Student: How can a small protein grip a site that mixes arginines and glutamates with exposed loop backbone and nonpolar side chains? The target is UPF0200 protein MmarC7_0527 from Methanococcus maripaludis.

Target sequence: MKLIGITGMPGSGKSAITKLAEKYKITVVSMGDVVRHETSKQGLILNPENVGNTAVKLRELHGKEAIAIPCLNYVNEKYNCEDFVIIEGIRSIYEVNYLKKHAKLDIIAIHSSPKTRFDRLSGRNREDDSNDWNTFVERDERELNFSIGNVIALSDYMVVNEGNYNDFIHDLENTLKNIIKAD

Starting 69-residue minibinder: MTFEEALEEAGKRAVEKAKARGFKDVEAPPENATIEQEGDFLVVEFEIPSSNRQLQYDYKIDKDNNILN

Computed backbone of the complex, before any changes:
Amino acid sequence: MKLIGITGMPGSGKSAITKLAEKYKITVVSMGDVVRHETSKQGLILNPENVGNTAVKLRELHGKEAIAIPCLNYVNEKYNCEDFVIIEGIRSIYEVNYLKKHAKLDIIAIHSSPKTRFDRLSGRNREDDSNDWNTFVERDERELNFSIGNVIALSDYMVVNEGNYNDFIHDLENTLKNIIKAD
Amino acid sequence: MTFEEALEEAGKRAVEKAKARGFKDVEAPPENATIEQEGDFLVVEFEIPSSNRQLQYDYKIDKDNNILN
């Protein structure tokens, strides 16, 4: 089994991988899915409070590798017969290092410039008080504090989403096919 | 409200906003959502592609699975 990690700053277009995964019949697991699974496993109702408390407990238990340890256990338990599994939402270099140490992993980073990502977000949730540049930068800074910049810079593949959407999808699909073919 | 019901409702709101802006044949099913923990909230993100731009709609889900925005 080979893992394919998807990363990118908020608004880069990471969610495009979901439709491609459907087309190629590849299971997608998010880091958030792992936390929600652990929450349900404890018999707790899924809500932000219980999910947040579960994430804190996993960090206390596993340190900086936090979600990556239960993520690999979850994937091996549920999808051990799969040739490929896509892991979405990797934001920490410590999680990447753990997964690469214990499994085959290639990382695809999706990149869009801050201006382009801001323009995509500025047309939505205007009533949400999160639409100005300062709020956008604060969100980026939180992601960078998780070391997502290191994950992007050290990724195995880079797909740029800065122009035409269909060109981006084509490039992402070709990258995915190359990873599948090389395995 | 269950979390799954909150996801479905957020998707309906994303589709309504996209249609109000003139996009056609849009969908935002729960399985296409990106879900992230932000403090005491879950943020649910729907990306709606078009030929000229990509729009993203975010919804905050509180502890009772209510959509706050």
């Amino acid at each position: 089994m080979k893992l394919i990690g998807i990363t990118g700053m908020p608004g880069s277009g990471k969610s495009a991988i979901t439709k491609l995964a459907e087309k190629y019949k590849i299971t997608v697991v998010s880091m958030g899915d792992v936390v929600r699974h652990e929450t349900s496993k404890q018999g707790l109702i899924l809500n932000p409070e219980n999910v947040g408390n579960t994430a804190v407990k996993l960090r206390e238990l596993h340190g900086k590798e936090a979600i990556a340890i239960p993520c690999l256990n979850y994937v091996n338990e549920k999808y051990n017969c799969e040739d490929f599994v896509i892991i979405e939402g990797i934001r920490s270099i410590y999680e990447v290092n753990y997964l690469k140490k214990h499994a085959k992993l290639d990382i695809i980073a999706i990149h869009s410039s801050p201006k382009t990502r801001f323009d995509r977000l500025s047309g939505r949730n205007r009533e949400d008080d999160s639409n100005d540049w300062n709020t956008f930068v604060e969100r980026d800074e939180r992601e960078l504090n998780f070391s997502i910049g290191n994950v992007i810079a050290l990724s195995d593949y880079m797909v740029v989403n800065e122009g035409n959407y269909n060109d981006f999808i084509h490039d992402l699909e070709n990258t995915l096919k190359n990873i599948i073919k090389a395995d | 409200m269950t979390f799954e019901e909150a996801l479905e409702e957020a998707g309906k709101r994303a589709v309504e906003k996209a249609k109000a802006r003139g996009f056609k044949d849009v969908e935002a099913p729960p399985e296409n959502a990106t879900i992230e923990q932000e403090g005491d909230f879950l943020v649910v993100e729907f990306e709606i592609p078009s030929s000229n731009r990509q729009l993203q709609y975010d919804y905050k889900i509180d502890k009772d699975n209510n959509i706050l925005n």

Tutor: It must replace the water it strips from polar groups with new partners, while fitting the nonpolar surface. All structures and binding outcomes here are computed predictions, not measurements. Each candidate is compared with the parent, the best design so far, and only improvements are carried forward.

Student: Does Arg21Lys/Asn32His make the binder stick better?

Tutor: Yes, predicted binding improves, making this the parent. The starting design cannot be placed reliably, but now His32 rests against target Thr18 and Lys19 and hydrogen-bonds to target Glu22. Lys21 makes no lasting contact, so histidine seems the likelier contributor, though neither change is isolated.

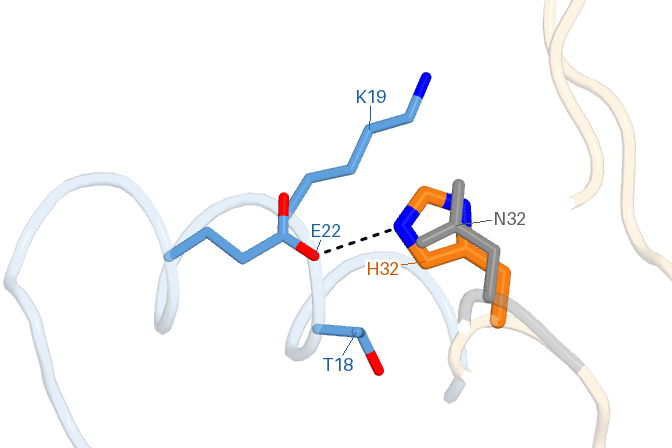
Asn32His beside target Thr18, Lys19 and Glu22, with the old side chain gray, the new orange and target residues blue. The close-ups each come from a single predicted structure, whose polar contacts are dashed; the description keeps to bonds found in a majority of the models.

Student: Would Glu31Val/Gln54Asn/Asn65Asp hold the target more firmly?

Tutor: No, far less firmly in the prediction, with no reliable placement. In the parent, Gln54 hydrogen-bonds to target Asn161, Asn65 bonds to the backbone of target Leu46, and Glu31 only grazes the target. A shorter amide at 54 may fall short, and aspartate cannot donate a hydrogen bond as asparagine can.

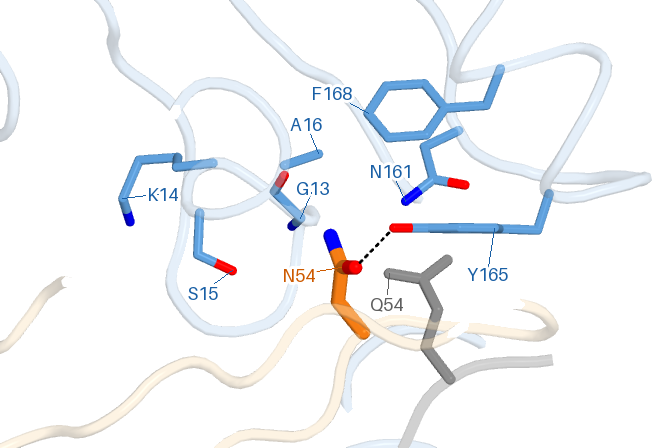
Gln54Asn near target Asn161, Tyr165 and Phe168.

Student: Is binding preserved with Leu42Phe/Pro49Val/Leu55Tyr?

Tutor: Preserved and improved, as modelled, so all three stay. Leu42 meets only target Pro48, whereas the broader Phe42 also covers target Asn47 and Val51. Val49, like proline, lies against target Tyr165, and Tyr55 remains peripheral. Binder Asn52 gains hydrogen bonds to target Asn164 and Tyr165, perhaps because removing proline frees the nearby backbone.

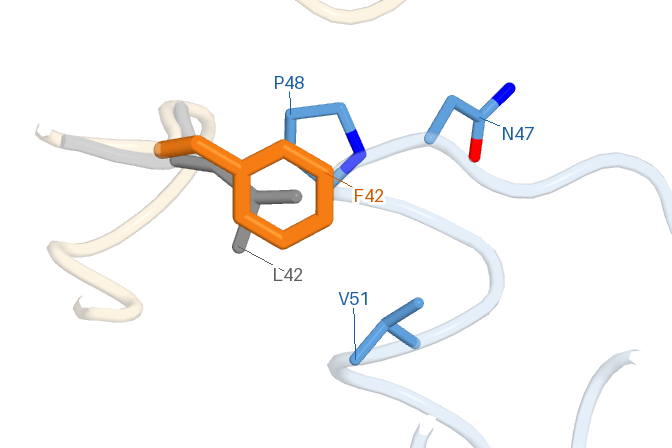
Leu42Phe beside target Asn47, Pro48 and Val51.

Student: How would binding shift with Phe3Tyr/Thr34Asp/Val49Pro?

Tutor: It is predicted to weaken. Tyr3 keeps contact with target Leu46 and adds a hydrogen bond to target Arg36, but Asp34 brings like charge near target Glu88. With proline back, binder Asn52 loses bonds to the backbone of target Tyr165 and Asn166, again suggesting that position 49 influences this loop.

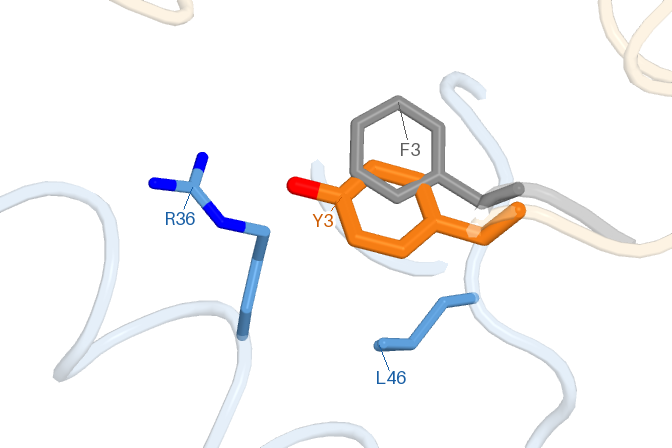
Phe3Tyr beside target Arg36 and Leu46.

Student: Does Thr34Asp/Ile35Val/Gln37Leu improve the grip?

Tutor: Yes, computed binding improves, and this becomes the parent. Leu37 trades glutamine's hydrogen bond to the backbone of target Pro48 for nonpolar contact with that proline and target Val51. Val35 meets target Arg36, as isoleucine does, and binder Phe3 regains contact there. Asp34 again faces target Glu88, so it may simply be tolerated.

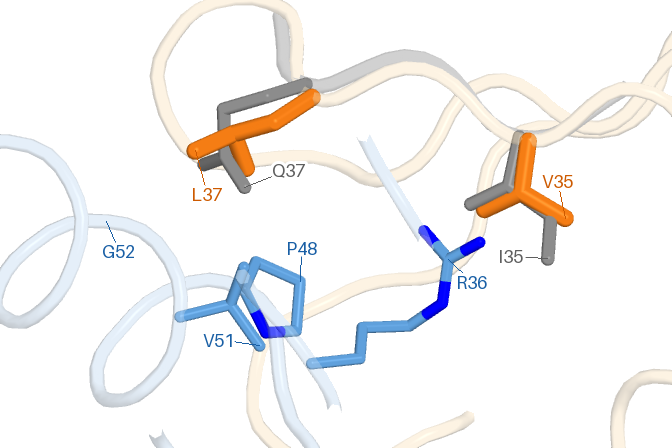
Gln37Leu and Ile35Val with target Arg36, Pro48, Val51 and Gly52.

Student: Would Glu4Tyr/Val35Leu/Phe42Ile give a firmer hold?

Tutor: No, a much looser one is predicted, without a dependable arrangement. Branched isoleucine may not replace the flat ring over target Asn47, Pro48 and Val51, and Leu35 may fit poorly against target Arg36. Glu4 is marginal in the parent, but its replacement could also matter.

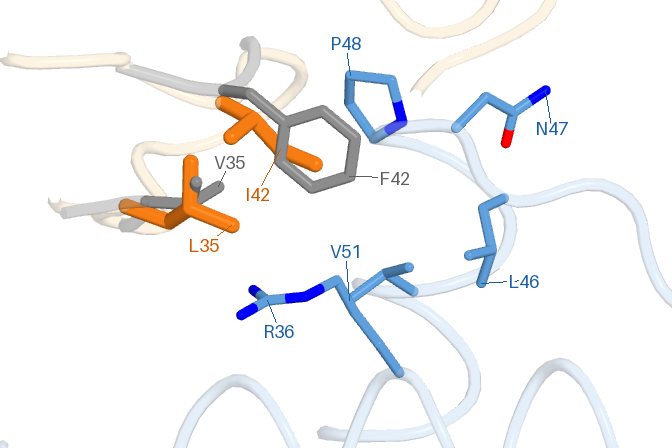
Phe42Ile and Val35Leu laid onto the parent's pose, near target Arg36, Pro48 and Val51.

Student: Does binding survive Phe3Ile/Phe42Leu/Glu45Asp?

Tutor: No, predicted binding falls sharply, and the binder's position becomes uncertain. The rings lying against target Arg36, Leu46 and Pro48 are gone, and the acid pairing with target Arg139 is shortened. An earlier parent docks with Leu42, so that residue alone seems an incomplete explanation.

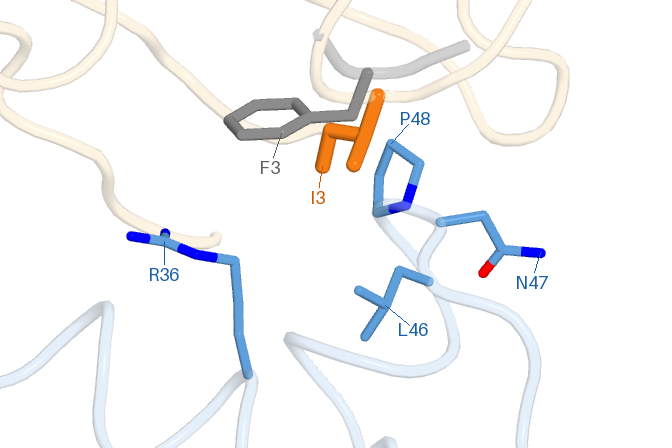
Phe3Ile near target Arg36, Leu46, Asn47 and Pro48.

Student: What would Phe42Val/Gln56Asn do to binding?

Tutor: It is expected to weaken greatly. Little Val42 reaches only target Pro48. Asn56 keeps the backbone hydrogen bond with target Arg120 but loses that with target Ser122. Binder Phe3 and Val35 also lose their packing, suggesting that the disturbance spreads.

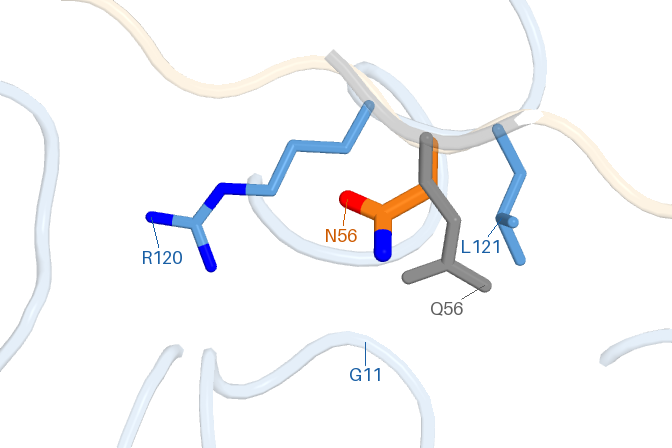
Gln56Asn beside target Gly11, Arg120 and Leu121.

Student: Does Glu31Met/Gln54Thr/Lys63Tyr help the binder stick?

Tutor: No, modelled binding is far worse, and no trustworthy complex emerges. Threonine may be too short to replace Gln54's bond to target Asn161. The parent's Glu31 hardly reaches the target and its Lys63 binds target Asn47 through backbone, so the contacts say little about those changes.

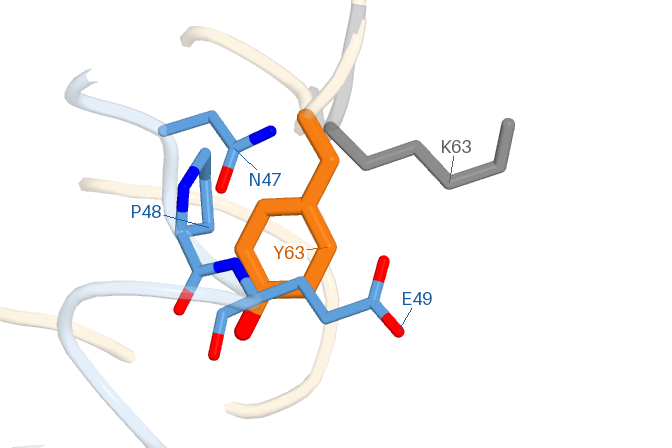
Lys63Tyr laid onto the parent's pose, beside target Asn47, Pro48 and Glu49.

Student: Would the binder hold tighter with Glu38Ala/Asp62Ser/Lys63Arg?

Tutor: No, much less tightly, by prediction. Ala38 gives up salt bridges to target Arg139 and Arg142, and binder Asn52 loses bonds to target Asn164 and Tyr165. Arg63 gains a salt bridge to target Glu49, apparently too little compensation, while position 62 stays marginal.

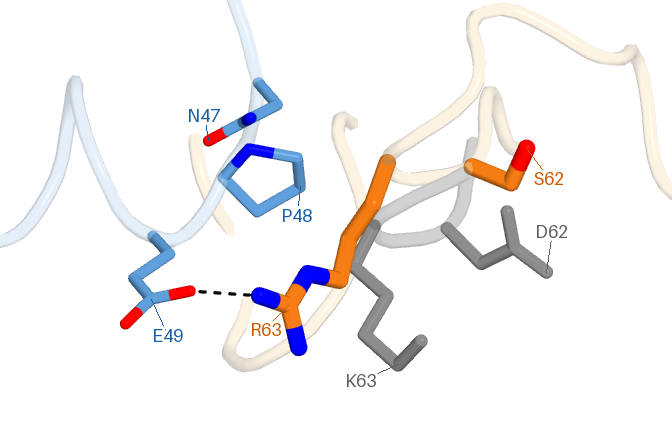
Lys63Arg and Asp62Ser near target Asn47, Pro48 and Glu49.

Student: Is binding maintained in Phe3Leu/Glu38Trp/Asp40Val?

Tutor: No, the computed binding is reduced. Trp38 lies against target Arg139 and Arg142 but cannot pair with their charges, although binder Glu36 picks up the former. Leu3 retains target Leu46 but loses target Arg36, and position 40 remains peripheral. Binder His32 also loses its contacts.

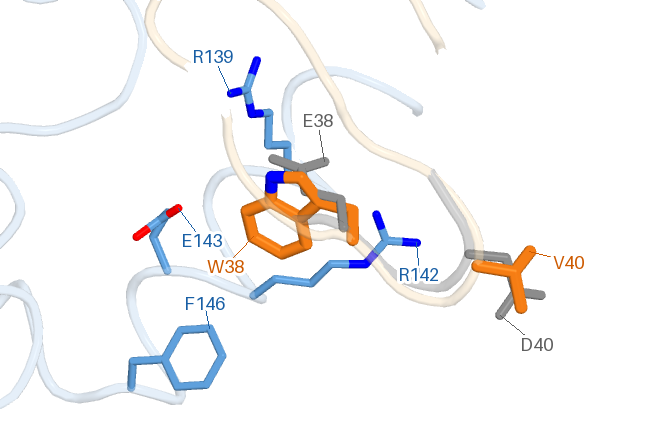
Glu38Trp and Asp40Val with target Arg139, Arg142, Glu143 and Phe146.

Student: How would binding respond to Glu45Pro/Glu47Ile/Asn52Ala?

Tutor: The prediction is that it weakens. Pro45 loses the salt bridge to target Arg139, and Ile47 the hydrogen bond to target Ser15. Ala52 keeps only a backbone bond with target Tyr165, lacking the amide that reaches the neighboring target asparagines. The whole binder shifts too, making blame hard to assign.

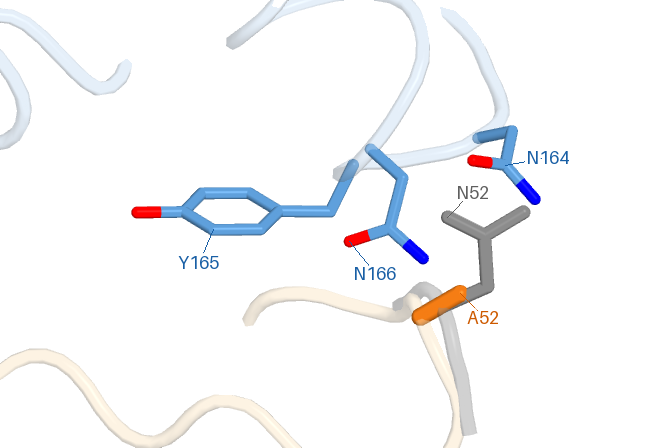
Asn52Ala beside target Asn164, Tyr165 and Asn166.

Student: Does Glu47Asp/Asp62Pro/Asn65Phe make it stick better?

Tutor: No, predicted binding is much worse. Asp47 still bonds to target Ser15, but Phe65 loses the bond to target Leu46's backbone, and Pro62 makes no lasting contact. Binder Asn52 again loses hydrogen bonds, which the local contacts do not explain.

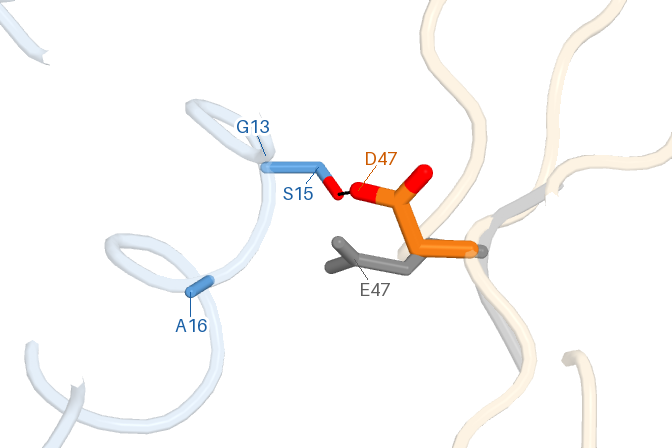
Glu47Asp beside target Gly13, Ser15 and Ala16.

Student: Would Gln56Phe/Asp58Glu/Asn65Leu hold on more firmly?

Tutor: Yes, more firmly as modelled, and it becomes the parent. Phe56 loses the backbone bond to target Ser122, but keeps contact with target Arg120 and Leu121 and adds target Gly11, where the lack of a side chain may leave room for a ring. The longer Glu58 forms a salt bridge with target Arg139, which aspartate only grazes. Leu65 exchanges a hydrogen bond for packing against target Asn47. Any of these could contribute.

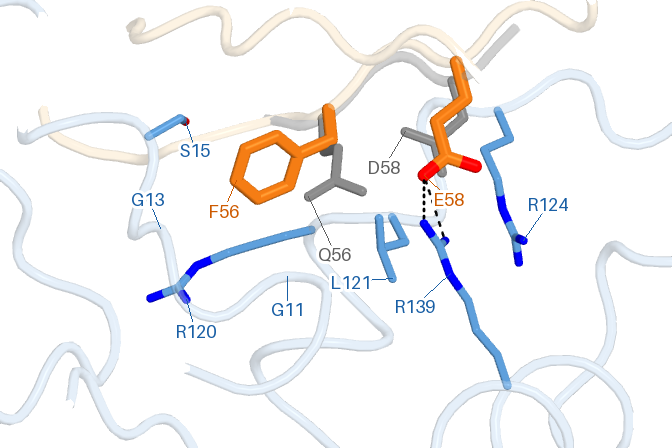
Gln56Phe and Asp58Glu with target Gly11, Arg120, Leu121 and Arg139.

Student: Is binding preserved with Ser51Asp/Tyr57Phe/Tyr59Phe?

Tutor: Yes, essentially preserved in the prediction, so the parent stays. None of the original residues contacts the target consistently, and among their replacements only Phe57 does, leaning on target Arg124.

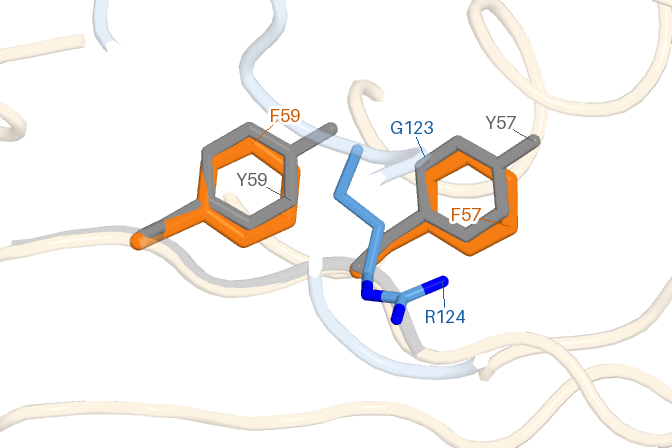
Tyr57Phe and Tyr59Phe near target Gly123 and Arg124.

Student: Which way would Glu31Gln/Asp34Tyr/Asn69His move binding?

Tutor: It is expected to weaken. Tyr34 removes the like charge beside target Glu88 and packs against that residue and target Lys14, while Gln31 and His69 have no regular partners. That looks harmless or helpful, so the contacts leave this result unexplained.

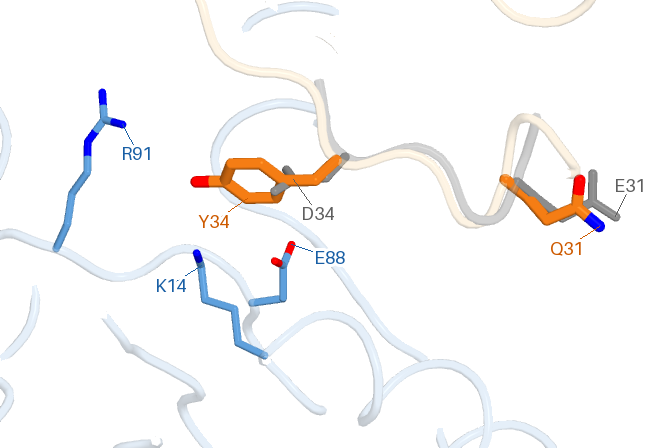
Asp34Tyr and Glu31Gln with target Lys14, Glu88 and Arg91.

Student: Does Phe41Leu/Tyr57Phe improve binding?

Tutor: No, predicted binding stays roughly where it is, and the parent remains. Either residue at 41 only skims target Pro48. Phe57 now touches target Asn125, again without evident benefit.

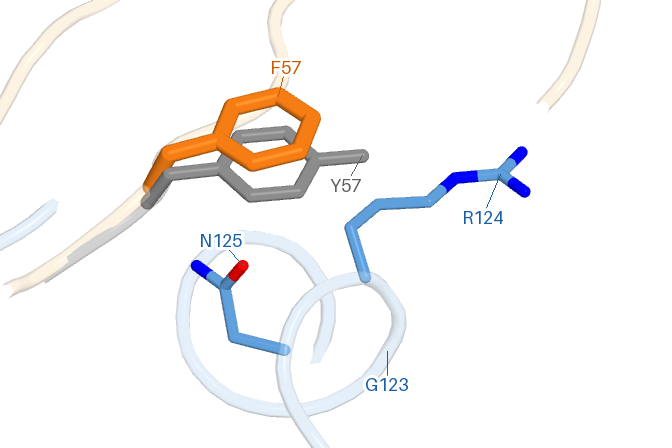
Tyr57Phe near target Gly123, Arg124 and Asn125.

Student: Which design comes out best overall?

Tutor: The one combining Arg21Lys/Asn32His, Leu42Phe/Pro49Val/Leu55Tyr, Thr34Asp/Ile35Val/Gln37Leu and Gln56Phe/Asp58Glu/Asn65Leu. It has a confidently modelled interface and is predicted to bind far better than the start.

Final sequence: MTFEEALEEAGKRAVEKAKAKGFKDVEAPPEHADVELEGDFFVVEFEIVSSNRQYFYEYKIDKDLNILN

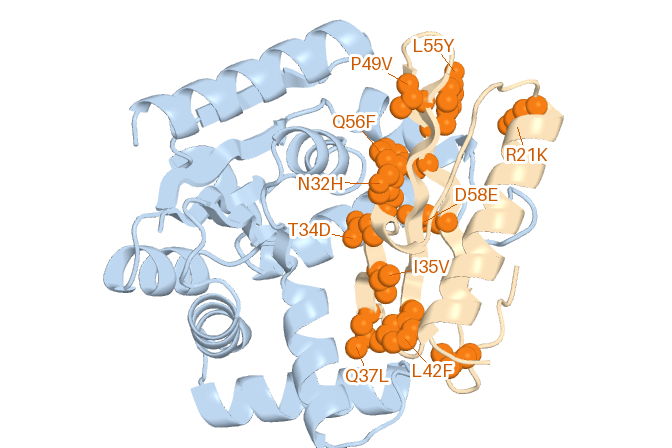
The final complex, with the target pale blue, the binder pale orange and side chains differing from the start as orange spheres.

Student: So what does this target want from a binder?

Tutor: Because the changes come in groups, each preference is an inference. The predictions favor nonpolar cover for the target's stretch from Leu46 to Val51, supplied by binder Phe42, Leu37, Leu65 and Phe3, with Phe3 and Val35 also against target Arg36. They also favor Val49 against target Tyr165 and Phe56 beside target Gly11, Arg120 and Leu121.

Among polar groups, they favor glutamates at binder positions 38 and 58 facing target Arg139, with Glu38 also reaching target Arg142. Binder His32 suits target Glu22, and the amides of binder Asn52 and Gln54 suit target Asn164, Asn166 and Asn161.

The predictions disfavor candidates that shrink binder Phe42, shorten Gln54, remove Glu38's charge, put proline at strand positions 45 or 49, or disturb the hydrogen bonds around Asn52.